# Fitting a nanobody to the UPF0102 protein DEP77_04100

A tryptophan on a β-strand was the landmark of this site on DEP77_04100, a UPF0102 protein from Bacteroidota. Around it lay several aspartates, a pair of phenylalanines and a second tryptophan in a loop. The binder was a 122-residue nanobody, numbered sequentially along its chain and not by an antibody scheme.

Target: MSKSNSKSETGKFGEDEAALFLVNKGYEILHRNWRCGKDELDIVALHDEILVVVEVKTRTGTAFGMPWESVDDRKQQAIERAALTYLEAFAIDRDLRFDIVSIIVSPDKDVWIDHIENAFVP

Starting nanobody: QVQLQESGGGLVQPGGSLTLSCAASGYTFNINDMGWFRQAPGKENEGVAAIIVATGSTTYADSVKGRFTISRDNAKDTVYLRMNSLKPEDTAIYYCASRVRLRPGRTGTIYWGQGTQVTVSS

Predicted starting complex, target first:
């Protein structure tokens, strides 16, 4: 019996692709899916001595016409809270940066990655 | 790495014309397509036009069909957006974007220019 679970599988696929992309750009992945109460940090990485918290968004789309990704204010606040808790929990004294990595899967299964550095500022 | 540089923006009266250009530099061998997006103040960005490098196939947003033309100079890794019959609602920052394949596999990344302002006002 097959399950129709494309959103869950797409989300996991997207996070794996984002992590690989970041490693290939020289990022050091510290944690994935780190939980703080109800909140979760998708990827926590180091790059250029900066702690980078990355929100991963995965969507299917056409080859053209996708708008830039954003994160609403409530989600931003949740990510900021979890990131501050992360810094305290691991005694990290580094600057913090928030990125979005957008994974866009074309109908023909090509994968296009849009890395938005400094996507929001606390 | 691919760098994109837009030029050709400016102030123009309604009904006027402008041509934007976007020069790609760096490691341009793997460019799949290039195109234009725009963002007006307080609005989400939107796709305007795109051209596939291998085929020359073009696509346009409905709002610009018949008024805008995208073309490419293969020898210079440069795309142009000829904008005719400009309207006040065409006022925006125009961004060049390119999808570039990564090796190996079916993944690629998106590069963005810094944008050029187009203002249509009497």
């Amino acid at each position: 019996m097959s399950k129709s679970n494309s959103k869950s599988e797409t989300g996991k696929f997207g996070e794996d692709e984002a992590a690989l992309f970041l490693v290939n750009k020289g990022y050091e992945i510290l944690h994935r899916n780190w939980r703080c109460g109800k909140d979760e940090l998708d990827i926590v990485a180091l790059h250029d001595e900066i702690l980078v918290v990355v929100e991963v968004k995965t969507r299917t789309g056409t080859a053209f016409g996708m708008p830039w990704e954003s994160v609403d204010d409530r989600k931003q606040q949740a990510i900021e809270r979890a990131a501050l808790t992360y810094l305290e929990a691991f005694a990290i004294d580094r600057d913090l940066r928030f990125d979005i990595v957008s994974i866009i899967v074309s109908p023909d299964k090509d994968v296009w990655i849009d890395h938005i550095e400094n996507a929001f500022v606390p | 790495q691919v760098q994109l540089q837009e030029s050709g923006g400016g102030l123009v009266q309604p009904g006027g014309s402008l041509t934007l250009s976007c020069a790609a530099s760096g490691y341009t061998f793997n460019i799949n397509d290039m195109g234009w997006f725009r963002q007006a103040p307080g609005k989400e960005n939107e796709g305007v036009a795109a051209i596939i490098v291998a085929t020359g196939s073009t696509t346009y947003a409905d709002s610009v069909k018949g008024r805008f033309t995208i073309s490419r100079d293969n020898a210079k890794d440069t795309v142009y957006l000829r904008m005719n019959s400009l309207k006040p609602e065409d006022t925006a920052i125009y961004y060049c974007a390119s999808r570039v394949r990564l090796r190996p596999g079916r993944t690629g990344t998106i590069y963005w220019g810094q944008g050029t302002q187009v203002t249509v006002s009497s």

All structures and effects here were computed, and real binding may differ.

At the start, the binder's CDR3 ran alongside the target strand bearing W112, pairing backbones with V111 and I113, while binder R101 and R106 formed salt bridges to target D110. The binder's framework covered target P67 and W68, and its CDR2 met target F64. Each mutant was built on, and compared with, the best design so far, called the reference.

## 1. T109->V

The swap T109->V raised predicted affinity. In CDR3, the threonine had hydrogen-bonded to the backbone of target I113. Valine, similar in shape but with a methyl for the hydroxyl, gave up that bond and rested against target F21. Nonpolar contact with the ring was apparently the better bargain, and this mutant became the reference.

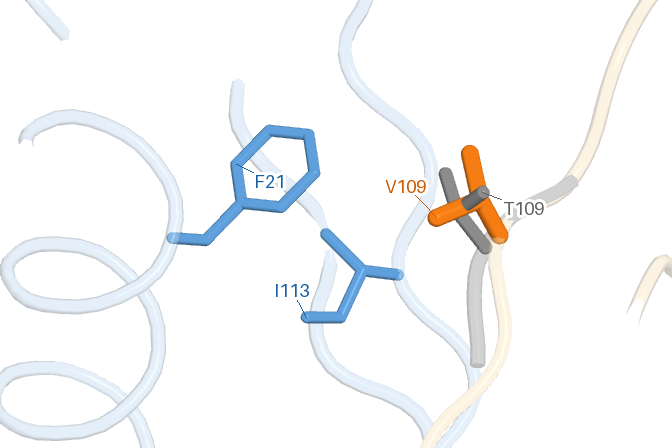
T109->V beside target F21 and I113, with the old side chain gray, the new one orange and target residues blue. The close-ups each come from a single predicted structure, whose polar contacts are dashed; the description keeps to bonds found in a majority of the models.

## 2. T59->K

With T59->K, the nanobody was expected to bind no differently. The CDR2 threonine had only grazed target F64, whereas the longer lysine lay against it. The extra contact brought no evident gain, and the reference kept T59.

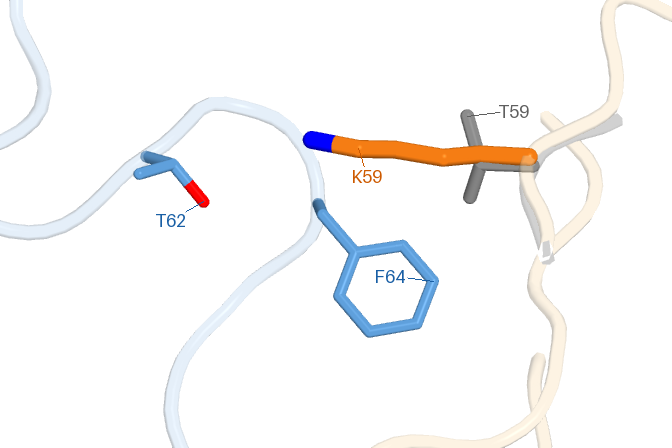
T59->K with target T62 and F64.

## 3. R106->P and G108->P

The calculation for R106->P with G108->P suggested far poorer binding. Binder R106 had made salt bridges to target D108 and D110 and paired backbones with V111, while binder G108 had paired with V111 and I113. The mutant could not be placed reliably on the target. Proline has neither a charge nor a backbone NH, so either swap could have undone this CDR3 pairing. Both were dropped.

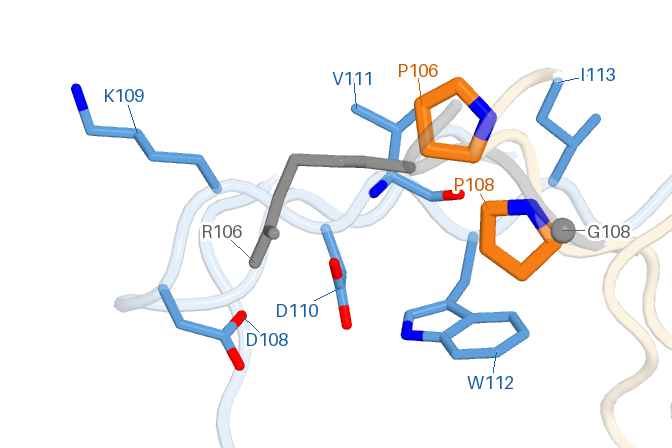
R106->P and G108->P laid onto the earlier pose, along target D108 through I113.

## 4. V109->L

The V109->L mutant was predicted to bind about as well as the reference. Leucine kept valine's contact with target F21 and also reached I113. There seemed to be room for a larger aliphatic group but no reward for it, so valine stayed.

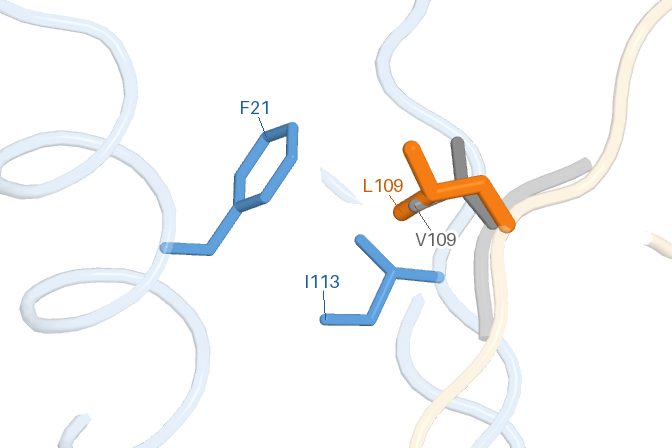
V109->L with target F21 and I113.

## 5. G35->I and T59->D

In the model, G35->I with T59->D left affinity about where it was. Binder G35 in CDR1 and T59 in CDR2 had both skimmed target F64, and both replacements met it more fully. Meanwhile, framework F37 lost its contact with target G65. Gains and losses may have cancelled, and neither swap was kept.

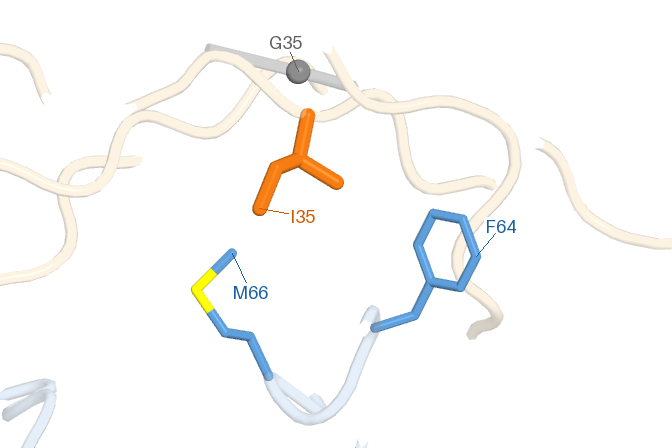
G35->I with target F64 and M66.

## 6. R101->G and G108->D

A nanobody carrying R101->G and G108->D was expected to suffer a steep fall in affinity. Binder R101 had bridged to target D110 and leaned on target W112, and G108 had paired with the strand. No dependable pose emerged for the mutant. Removing a positive charge and adding a negative one near an acidic patch was a plausible cause, as was crowding at 108. The reference stood.

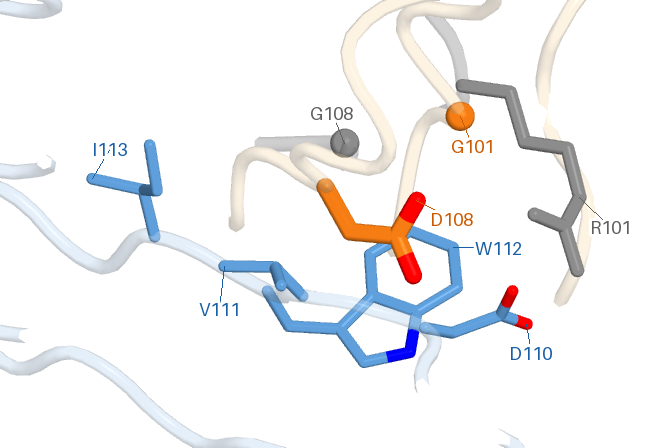
G108->D and R101->G laid onto the earlier pose, with target D110, V111, W112 and I113.

## 7. A97->G and R101->G

Together, A97->G and R101->G lowered predicted affinity. Binder A97, at the base of CDR3, had touched target F64, and glycine made no lasting contact. At 101, the salt bridge to target D110 vanished and only a glancing contact with target W112 remained. Two new glycines may also have loosened the loop. Their shares of the loss could not be separated, and both were discarded.

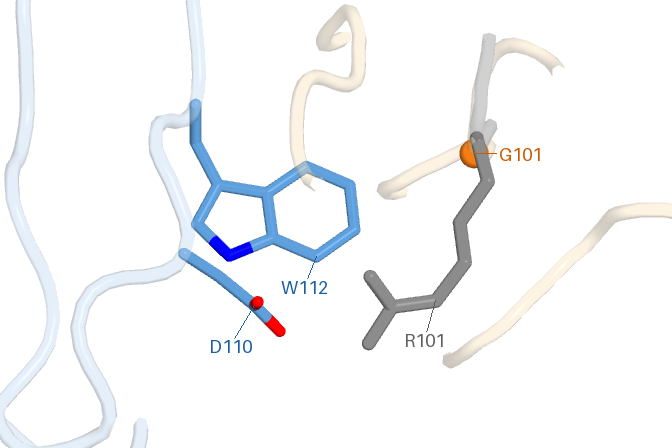
R101->G with target D110 and W112.

## 8. G108->Y

G108->Y made the nanobody bind worse in the prediction. Where glycine had paired with target V111 and I113, the tyrosine's backbone bonded to H115 and E117, farther along the chain. The pose shifted, separating binder N32, F37 and N45 from target W112, G65 and P67, respectively. The original strand register probably had no room for the ring, and glycine was retained.

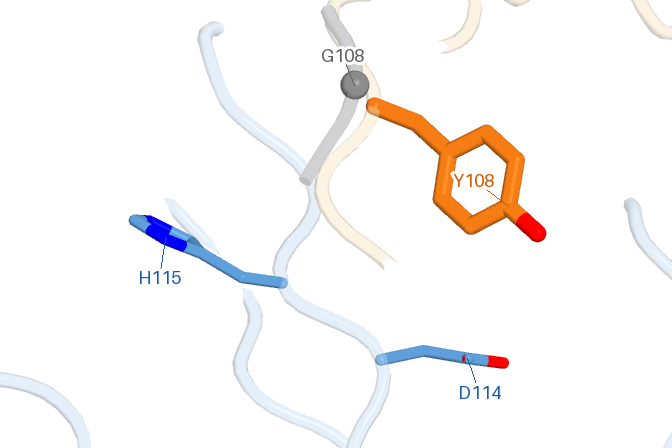
G108->Y near target D114 and H115, with the old binder laid onto the new pose.

## 9. V109->R and I110->A

Modelling V109->R with I110->A pointed to much weaker binding. Binder V109 had sat against target F21, while I110 had covered target W112 and D114 and paired backbones with I113. The mutant's position was too uncertain to read contacts from. A long charged group beside F21, the loss of isoleucine's bulk, or both could have been responsible. Neither swap went forward.

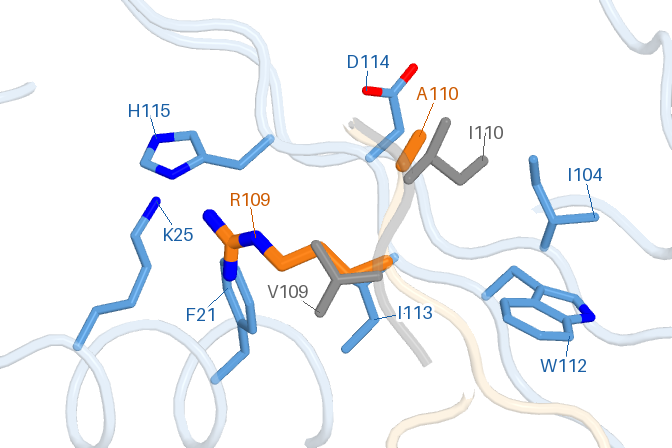
I110->A and V109->R laid onto the earlier pose, near target F21, K25 and W112 through H115.

## 10. A50->Y and V109->S

The mutant with A50->Y and V109->S was computed to bind about equally well. Tyrosine in CDR2 contacted target F64, as alanine had. Serine traded valine's packing on target F21 for light touches on F21, W112 and I113. Either position 109 tolerated a small polar residue or the tyrosine made up for it. The reference was unchanged.

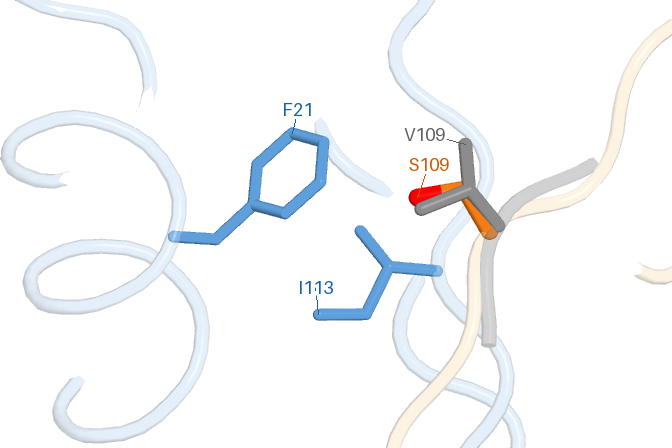
V109->S with target F21 and I113.

## 11. R99->F and V109->A

According to the model, R99->F with V109->A boosted affinity. In the reference, binder R99 had lain against target F64 and W112. Phenylalanine sat against A63 and W112 instead, and alanine at 109 still reached target F21.

Elsewhere, binder E44 gained contact with target P67, L102 settled on F21, and R103 formed a salt bridge with E17, although binder F37 left target G65. An uncharged ring may have suited this nonpolar surface better than arginine, but neither swap was tested alone. Both entered the new reference.

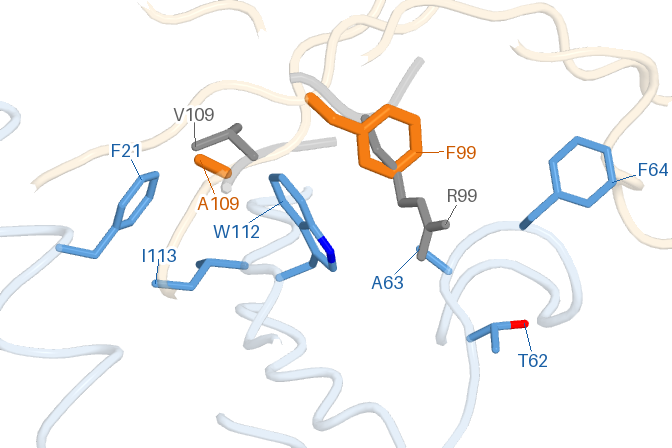
R99->F and V109->A with target F21, T62, A63, F64, W112 and I113.

## 12. R106->S and I110->V

Adding R106->S and I110->V was expected to make affinity drop sharply. Serine preserved the backbone pairing with target V111 but lost arginine's salt bridges to D108 and D110 and its contact with K109. Valine still paired with target I113, yet touched M66 in place of W112 and D114. Binder N45 also lost its hydrogen bond to target W68, and A109 came off F21. Backbone pairing alone seemed insufficient, and the reference stood.

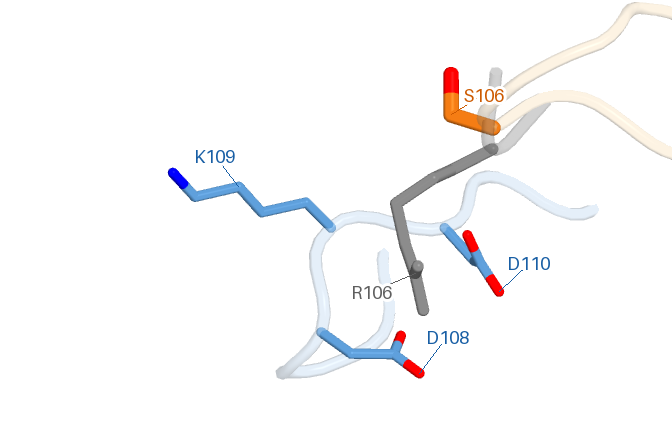
R106->S with target D108, K109 and D110.

## 13. R106->F

On its own, R106->F greatly reduced predicted affinity. Phenylalanine held no stable contact with the target, forfeiting both the salt bridges and the backbone pairing with V111. A new contact between binder T107 and target I113 did not compensate. This single swap showed the importance of R106, most likely because its long, positive side chain complemented the aspartates. Arginine stayed.

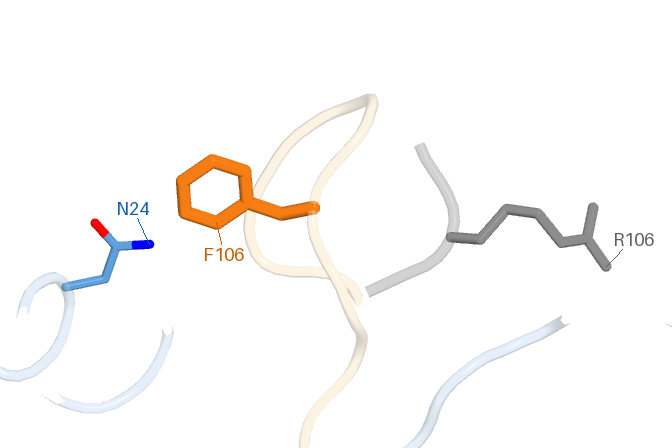
R106->F near target N24, with the old binder laid onto the new pose.

## 14. G108->N and Y111->L

With G108->N and Y111->L, the nanobody was predicted to bind far worse. Asparagine kept glycine's backbone bonds to target V111 and I113 and added contact with W112. Binder Y111 had only brushed target F21, and leucine made no consistent contact.

Binder T107 gained target I113, but R106, A109 and I110 lost their packing on target K109, F21 and W112, respectively. A side chain at 108 may have nudged its neighbors out of place, though the tyrosine's removal could also have mattered. Both swaps were set aside.

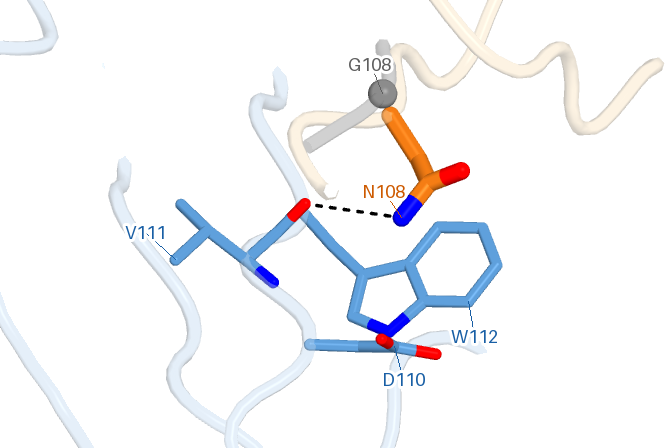
G108->N with target D110, V111 and W112.

## 15. A50->I and I52->S

The computed result for A50->I with I52->S suggested better binding. Both positions lay in CDR2. Isoleucine at 50 met target F64 as alanine had, while position 52 had no persistent target contact before or after. The branched side chain may have fitted the ring more snugly, or serine may have helped indirectly, but the contacts did not settle it. This mutant became the reference.

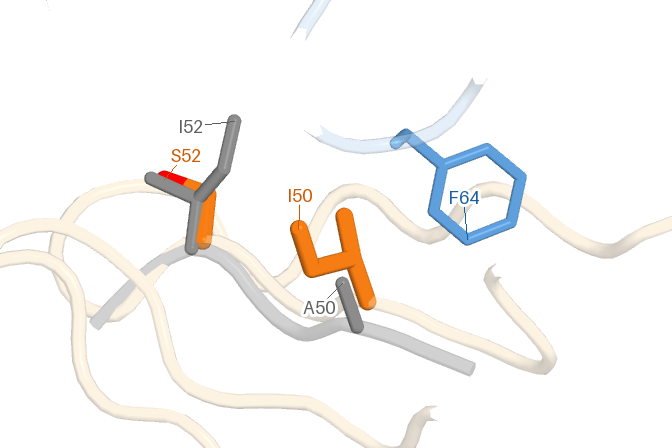
A50->I and I52->S with target F64.

## 16. F99->W and R106->D

The mutant combining F99->W and R106->D was modelled as a far weaker binder. Tryptophan stayed on target W112 but lost A63, while binder N32 picked up contact with target W112. Aspartate kept only the backbone pairing with V111, losing arginine's contacts with D108, K109 and D110. Repulsion from the target's aspartates was a likely cause, so the tryptophan could not be judged separately. Neither was kept.

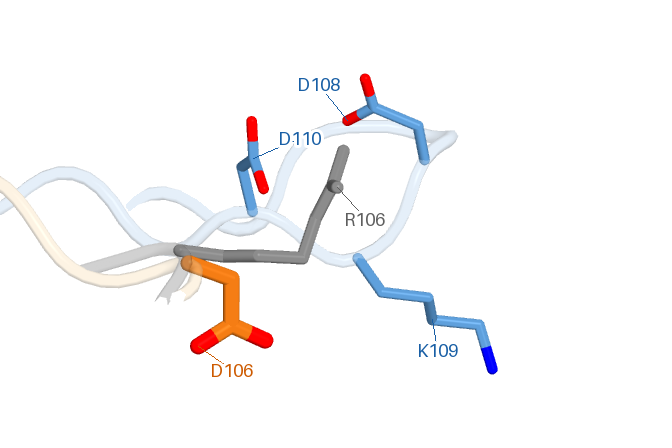
R106->D with target D108, K109 and D110.

## What the target wants

The best design overall was mutant 15, which differed from the start by A50->I, I52->S, R99->F and T109->A. It was predicted to bind far better than the starting nanobody, with a confidently modelled interface.

Final nanobody: QVQLQESGGGLVQPGGSLTLSCAASGYTFNINDMGWFRQAPGKENEGVAIISVATGSTTYADSVKGRFTISRDNAKDTVYLRMNSLKPEDTAIYYCASFVRLRPGRTGAIYWGQGTQVTVSS

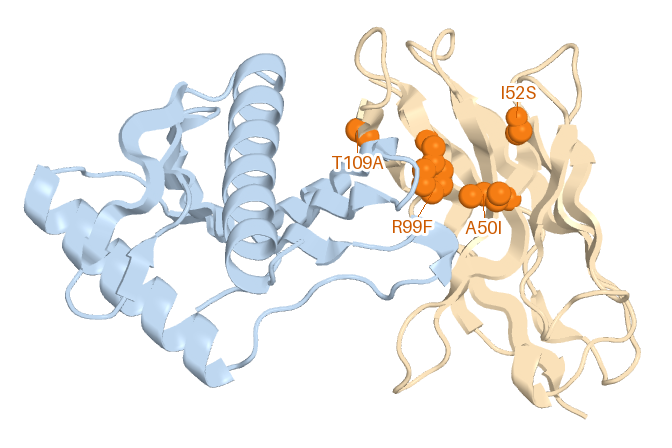
The final complex, with the target pale blue, the binder pale orange and side chains that differ from the start as orange spheres.

The predictions favored a CDR3 paired with the target strand at V111 and I113, with arginine at binder 106 facing the aspartates and glycine at 108. Every mutant that changed either residue fared worse, and single swaps implicated each. Binder R101 and I110, both against target W112, also looked worth keeping, though they were only changed in pairs.

Around that core, the best design placed nonpolar side chains on the target's aromatic rings: F99 on W112, I50 on F64, and A109 and L102 on F21. Position 109 accommodated several small or aliphatic residues, and added contact at 59 brought no evident benefit. Binder R103 bridged to target E17, and framework Q39, N45, Y95 and W112 surrounded target W68, but none of these was varied.

The predictions argued chiefly against bulk at 108, proline or negative charge in the strand-pairing segment, and removing the arginines that faced target D110.